# Mutating a minibinder against DsbA/DsbL

The target is the thiol:disulfide interchange protein DsbA/DsbL from Comamonadaceae.

Target sequence: EVVEFFAYSCVHCFNFEPMFDEWMKKQPASVKVRRMPVAFSPAFVPMPRLYFTLENMKLVERLHSKVFQAIPVDRQQLTTQPAITAWIEKQGGVDMARFNAFYNGAAAGLATKATQLQDAYKVEGTPSLGVAGRYYVNGQGPRTLVVADALIAEVRKG

Starting minibinder: NSEHEGRILPIFLRPIAPRRVLFTVGNEEPLSERERRSMERLLRALGFRFEWIGPNTWFAEEIQ

Predicted structure:
């Protein structure tokens, strides 16, 4: 399993997203790849909950990059639940009752588990990768993914 | 053996020149011989020539 640690507040994560998405789609089905939101302080916890809600509603392809554009690029303060839900509603085509139910429900537990994984890998910054519960790699643009490929091969070796 | 525990190895590549990096594996504990060999396999797979300068650190240069 390969895990990308990211934060919606991180402009480097925004810049990394296109190459990570392309790399992710090229992986064989035997290599599980997932995104994992992190929060480096309690004030940012609403953003992991946003990610998990988008993922549950299959809105990541449509909205993930738009969130990155809004927060670190356009510097909108989407740091509270009311601000986030208002922004989501403005995007259109979102079942807001379903969004609010998941965001205020299951997303909290998922955000807690994401923090546990963040702590287990001792994540120091974003973007970064966790590989197979054995390796942590700091983000270095395209080189990050070259290292990931080599680590996947190393893990299969045993 | 404790060397076979599934501890996480934090890998940091720090550019020091266009084709050269400082390759470091986290400083919490010294690498076991097995872990060091694993990291050197990784460095070779990445196309680096490298020199152990310890602890847990190599100078690495891309082979052209």
């Amino acid at each position: 399993e390969v895990v990308e640690f990211f934060a919606y507040s991180c402009v480097h994560c925004f810049n990394f997203e296109p190459m990570f998405d392309e790399w992710m789609k090229k992986q064989p089905a035997s290599v599980k790849v997932r995104r994992m939101p992190v929060a480096f302080s309690p004030a940012f916890v609403p953003m992991p909950r946003l990610y998990f809600t988008l993922e549950n509603m299959k809105l990541v392809e449509r909205l993930h990059s738009k969130v990155f554009q809004a927060i670190p690029v356009d510097r909108q303060q989407l740091t509270t639940q009311p601000a986030i839900t208002a922004w989501i509603e403005k995007q259109g085509g979102v079942d807001m009752a379903r969004f609010n139910a998941f965001y205020n429900g299951a997303a909290a537990g998922l955000a807690t588990k994401a923090t546990q994984l963040q702590d287990a890998y001792k994540v120091e910054g974003t973007p970064s990768l966790g590989v197979a519960g054995r390796y942590y790699v700091n983000g270095q643009g395209p080189r990050t993914l070259v290292v990931a490929d080599a680590l996947i091969a190393e893990v299969r070796k045993g | 053996n404790s060397e076979h525990e599934g501890r996480i190895l934090p890998i940091f590549l720090r550019p020091i020149a266009p084709r050269r990096v400082l390759f470091t594996v986290g400083n919490e504990e010294p690498l076991s011989e097995r872990e060091r060999r694993s990291m050197e396999r990784l460095l070779r797979a990445l196309g680096f020539r490298f020199e152990w300068i310890g602890p847990n650190t190599w100078f690495a240069e891309e082979i052209q």

Every structure and binding outcome here is a computed prediction, and none has been measured in an assay.

The first candidate combines I8E and I11K, and the model says it weakens the interface. In the starting design, the binder's loop residue Ile8 rests against the target's Tyr121, Arg134, Tyr135 and Tyr136, while Ile11, on the first strand, touches the target's Tyr135 and Leu151. The candidate cannot be placed reliably, plausibly because these largely nonpolar spots accept charges poorly. The starting design remains the current lead.

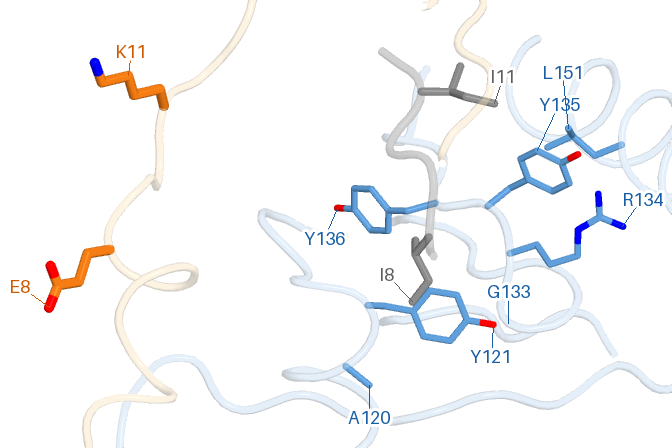
I8E and I11K overlaid on the starting pose near the target's Tyr121, Tyr135 and Leu151, with old side chains gray, new ones orange and target residues blue. Only one of the repeated predictions is pictured each time, with dashes for its possible hydrogen bonds; only those that persist from model to model count as bonds in the text.

With V21W and R41H, predicted binding is on par with the current lead. Trp21, on the second strand, reaches the target's Gln140 and Arg143, where valine only grazed Arg143. On the helix, His41 gives up a salt bridge to the target's Glu154 but replaces a like-charge encounter with Lys157 by a hydrogen bond. Gains and losses may cancel, and neither mutation is kept.

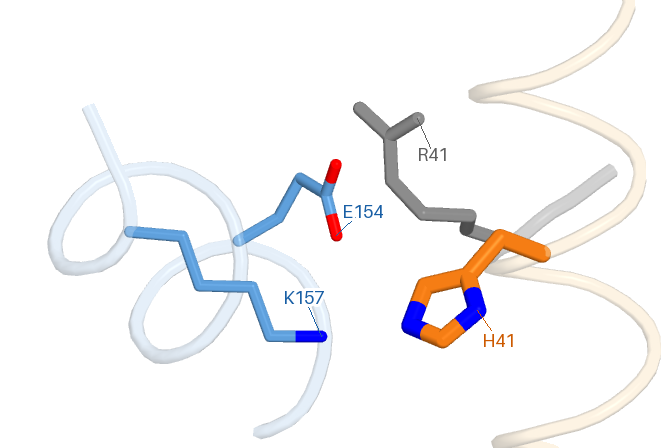
R41H beside the target's Glu154 and Lys157.

The complex carrying R7H and E28T is predicted to hold about as tightly as the current lead. Both are loop positions. Residue 7 only brushes the target's Arg134 either way, and Thr28 loses a salt bridge to the target's Lys122, which therefore looks dispensable. The current lead stays.

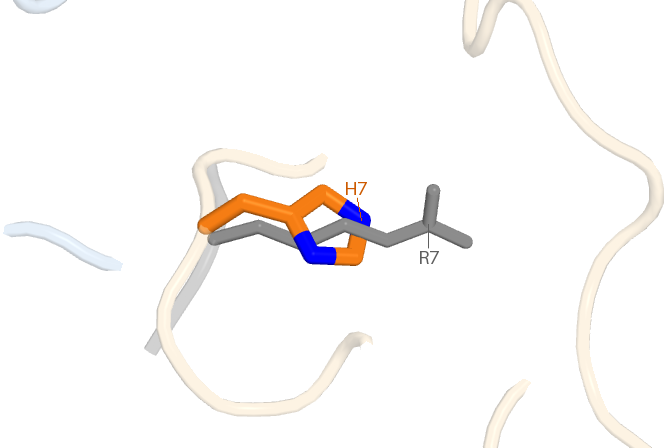
R7H, with no target residue close enough to draw.

For S38I with F59I, estimated affinity is higher than that of the current lead. On the helix, Ser38 hydrogen-bonds to the target's Glu154, whereas Ile38 lies against that residue. Isoleucine suits a helix better than serine and can cover the nonpolar stem of a glutamate. Position 59, on the fourth strand, has no lasting target contact in either form, but the credit cannot be divided. Both mutations enter the current lead.

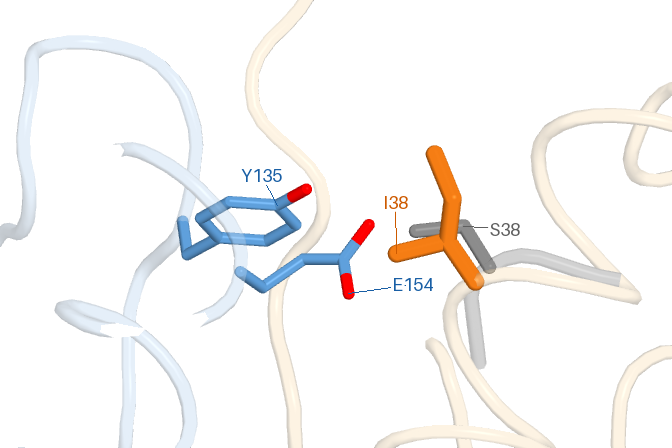
S38I beside the target's Tyr135 and Glu154.

The trio L9R, F12E and R34Y is likely a setback for binding. On the first strand, Arg9 keeps leucine's backbone hydrogen bonds but brings positive charge near the target's Arg134. Glu12 abandons phenylalanine's contacts with the target's Glu124, Tyr136 and Asn138, and sits near the like-charged Glu124. Tyr34, on the helix, trades its own repulsion with Arg134 for a hydrogen bond to the target's Gly158 backbone. The new repulsions probably outweigh that, and the binder's Ile11 also loses its backbone bond to Asn138. All three are dropped.

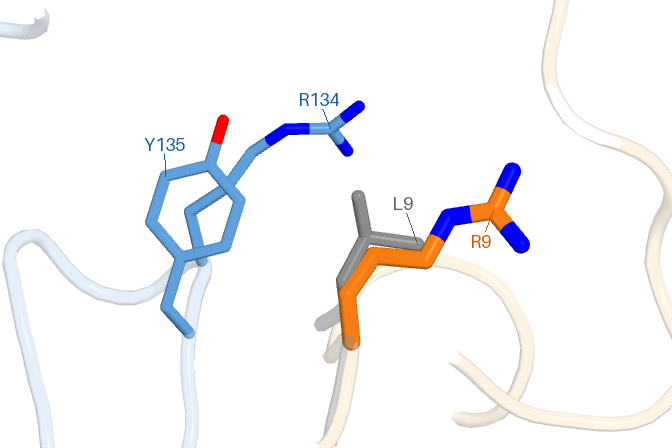
L9R beside the target's Arg134 and Tyr135.

Given L13R and A45L, the model predicts a much weaker interface. The binder's Leu13 makes backbone hydrogen bonds to the target's Asn138 and Gln140 and touches Val147. Arg13 loses all of these and lies against the target's Arg143, and Ile11 again lets go of Asn138. Helix position 45 only skims the target's Ala150 before and after, so the arginine is the likelier cause. The current lead stands.

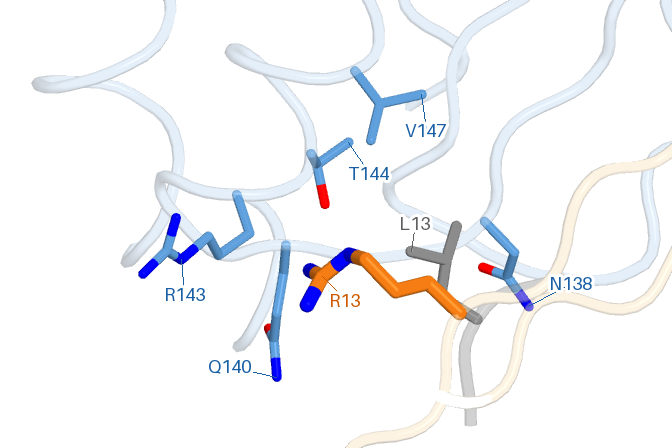
L13R among the target's Asn138, Gln140, Arg143 and Val147.

With L9D, L13Y and E62R, the binder is expected to be far looser. No dependable pose emerges, so explanations rest on the old contacts. Aspartate replaces a leucine lying against the target's Tyr135, tyrosine adds bulk near the target's Val147, and the fourth strand's salt bridge to the target's Arg143 becomes a potential repulsion. None is kept.

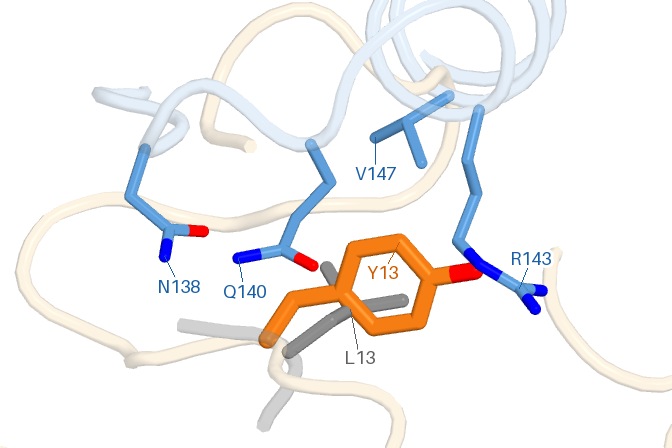
L13Y overlaid on the current lead's pose near the target's Asn138, Gln140, Arg143 and Val147.

The G6R complex is predicted to bind about as tightly as the current lead. This loop position makes no persistent target contact as glycine or arginine. The binder's Leu13 picks up a contact with the target's Gln140 to no evident benefit, and the mutation is set aside.

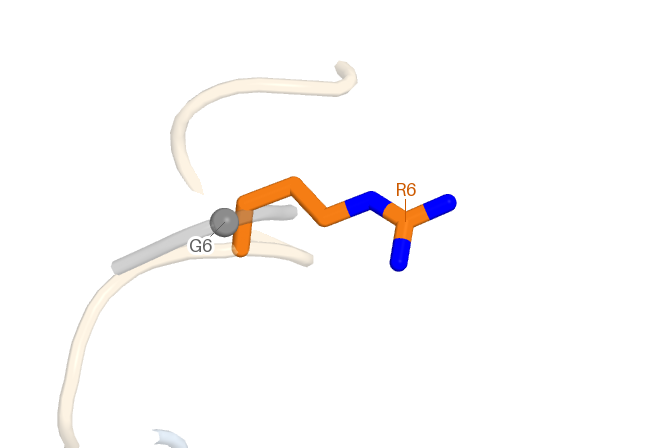
G6R, with no target residue within drawing range.

The W58F candidate's affinity is estimated to exceed that of the current lead. Neither ring holds a contact with the target from this fourth-strand position. Elsewhere, the binder's Pro18 and Val21 engage the target's Arg143, while contacts with the target's Tyr135, Tyr136 and Val147 are lost. The smaller ring may let the fold settle differently, though the contacts give no clear explanation. W58F is carried forward.

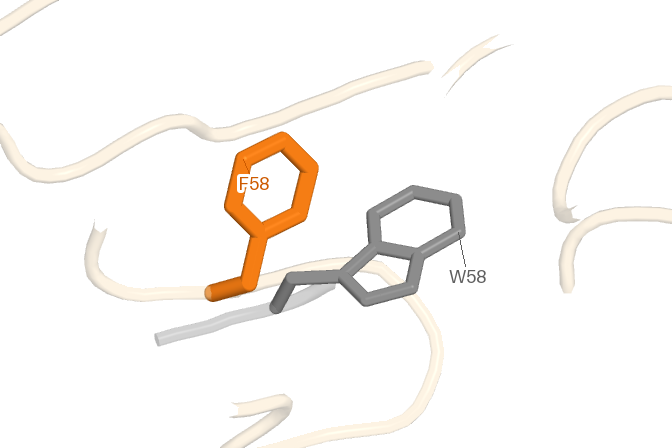
W58F, with no target residue nearby to draw.

Pairing L13F with I38S is likely a step backward for binding. Phe13 touches more of the target than leucine does, adding Val137, Thr144 and Val147, but loses the backbone hydrogen bond to Gln140. Ser38 returns to hydrogen-bonding with the target's Glu154. Either mutation could be responsible, and more contact evidently need not mean a better fit. Both are discarded.

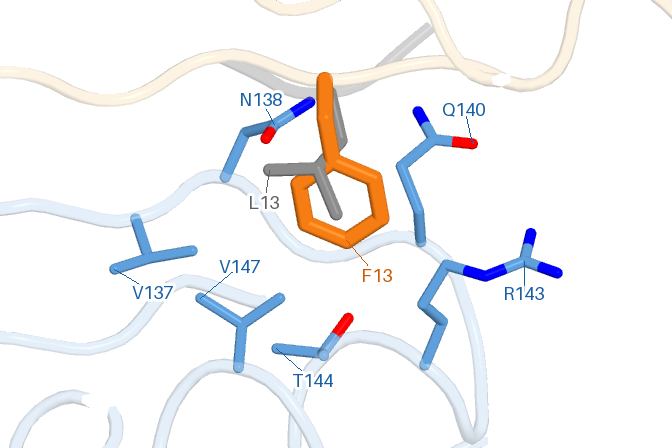
L13F among the target's Val137, Gln140, Arg143, Thr144 and Val147.

Taking G6R, N27S and L42I together, the model says the interface strengthens. On the helix, Leu42 touches the target's Ala150 and Leu151, while Ile42 shifts to Val147 and Leu151. The binder's Leu13 regains the target's Val147, and Pro10 regains Tyr136. The two loop mutations stay clear of the target, and G6R alone was neutral earlier, so a better nonpolar fit at 42 is a reasonable but unproven explanation. All three join the current lead.

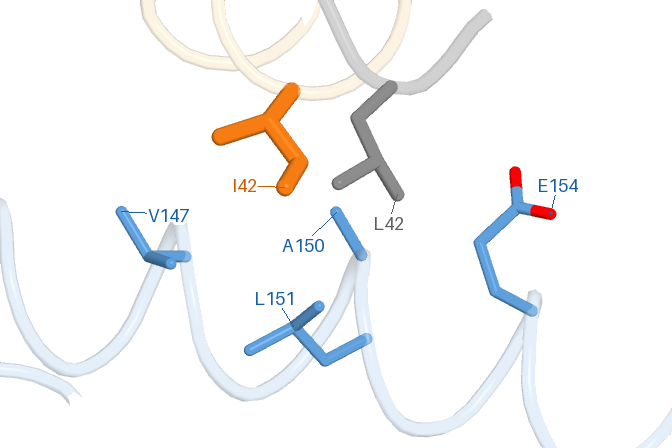
L42I beside the target's Val147, Ala150 and Leu151.

With I16L, I42L and A45R, predicted binding is far looser. Position 16, on the first strand, stays off the target, and Leu42 moves back from the target's Val147 to Ala150. Where alanine made only glancing contact, Arg45 hydrogen-bonds to the target's Ala150 backbone and forms a salt bridge with Glu154. However, the binder's Leu46 loses Val147, and Leu13 loses its bond to Gln140. The new polar contacts may come at the cost of how the helix sits. The current lead is unchanged.

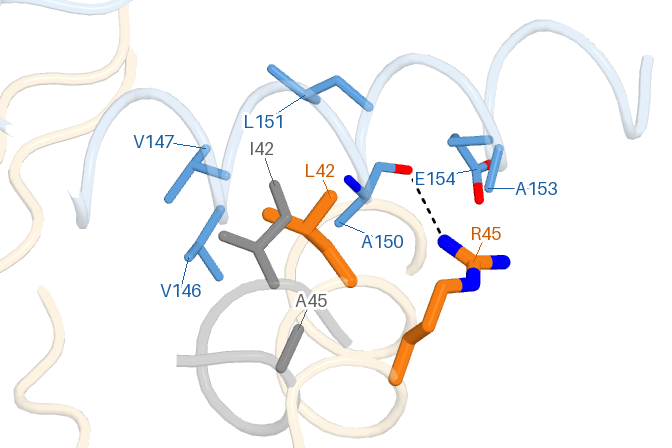
I42L and A45R beside the target's Val147, Ala150, Leu151 and Glu154.

The complex with L9P, F12Y and V21L is predicted to bind far less tightly, and its pose is uncertain. Proline lacks the amide hydrogen that the binder's Leu9 uses in pairing with the target's strand at Arg134 and Tyr136, making it the main suspect. The effects of a hydroxyl near the target's Glu124, or a larger residue 21 near Arg143, cannot be separated out. All three are dropped.

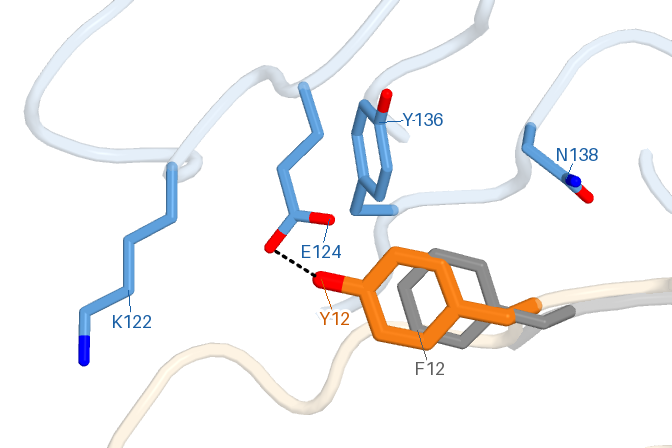
F12Y near the target's Glu124, Tyr136 and Asn138.

For L9I alone, estimated affinity is far below that of the current lead. Ile9 keeps the backbone bonds to the target's Arg134 and Tyr136 and still touches Tyr135. Further along, though, the binder's Pro10 loses Tyr136, and Leu13 loses Val147 and its bond to Gln140. Branching next to the backbone may nudge the whole strand. Leucine stays.

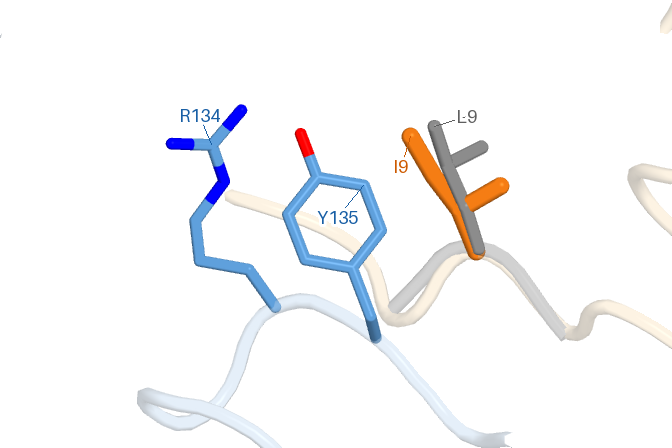
L9I beside the target's Arg134 and Tyr135.

L9F is likely a setback for binding too, though a smaller one. Phe9 preserves the same local contacts, yet the binder's Ile8 leaves the target's Tyr135, Pro10 leaves Tyr136, and Leu13 loses its bond to Gln140. Position 9 seems to need leucine's particular shape as well as its hydrophobicity, and it keeps that residue.

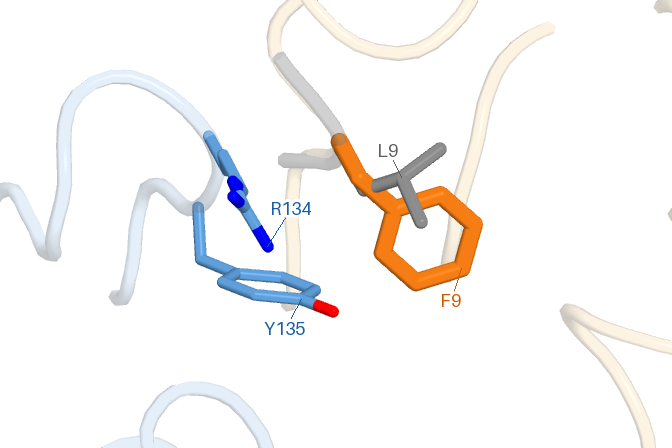
L9F next to the target's Arg134 and Tyr135.

For R14L, R41P and E62W, the model predicts a greatly weakened interface and finds no convincing pose. The binder's Arg14 has no lasting target contact, but the other mutations remove salt bridges to the target's Glu154 and Arg143. Since histidine was tolerated at 41 in an earlier pair, proline's disruption of the helix seems a likelier problem there than the lost charge. None is retained.

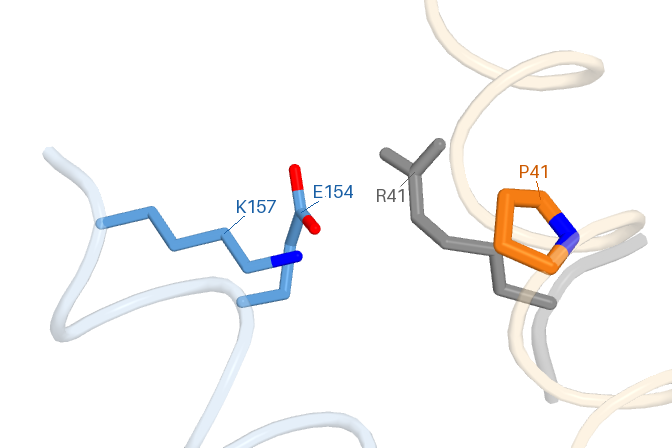
R41P near the target's Glu154 and Lys157.

With L9V and P10I, the binder is expected to be far looser. Val9 retains leucine's strand pairing, and Ile10 touches the target's Tyr136 as proline did. But the binder's Phe12 loses the target's Glu124 and Tyr136, and Leu13 loses its bond to Gln140. Valine branches like isoleucine, so this echoes L9I, although P10I may contribute. The current lead holds.

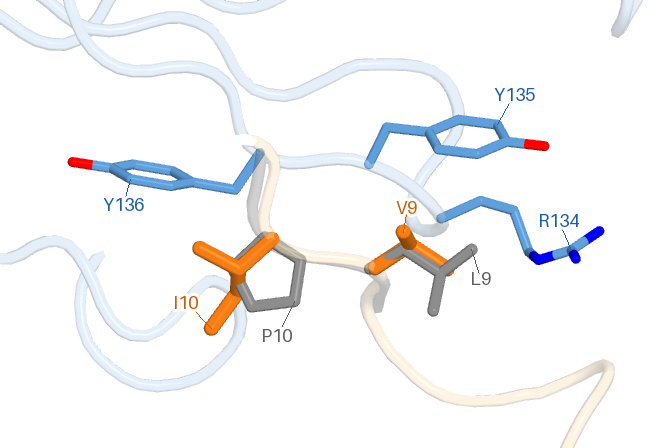
L9V and P10I beside the target's Arg134, Tyr135 and Tyr136.

The best design carries G6R, N27S, S38I, L42I, W58F and F59I. It has a confidently modelled interface and is predicted to bind far better than the starting design.

Final sequence: NSEHERRILPIFLRPIAPRRVLFTVGSEEPLSERERRIMERILRALGFRFEWIGPNTFIAEEIQ

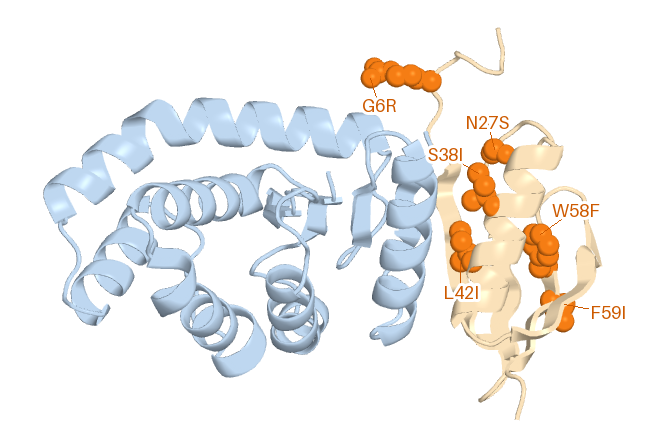
The final complex, with the target pale blue, the binder pale orange and the mutated side chains as orange spheres.

The predictions favor a binder that pairs its strand with the target's Arg134 to Asn138 and continues to Gln140, using backbone hydrogen bonds from binder positions 9, 11 and 13. Leucine is the preferred residue at 9, with Ile8, Pro10, Ile11, Phe12 and Leu13 supplying nonpolar contact around it. On the binder's helix, Ile42 and Leu46 cover the target's Val146, Val147 and Leu151, and Ile38 lies against Glu154, although neither isoleucine was tested alone. The binder's Arg41 and Glu62 complement the target's Glu154 and Arg143, with Arg41 apparently replaceable. Away from the interface, phenylalanine is favored over tryptophan at 58.

The predictions argue against charges on the binder's nonpolar contact positions, any of the tested replacements for Leu9, and probably larger residues at 13 or proline at 9 or 41. New contacts offer little protection when strand pairing suffers: every setback with a reliable pose loses a backbone hydrogen bond to the target's Asn138 or Gln140.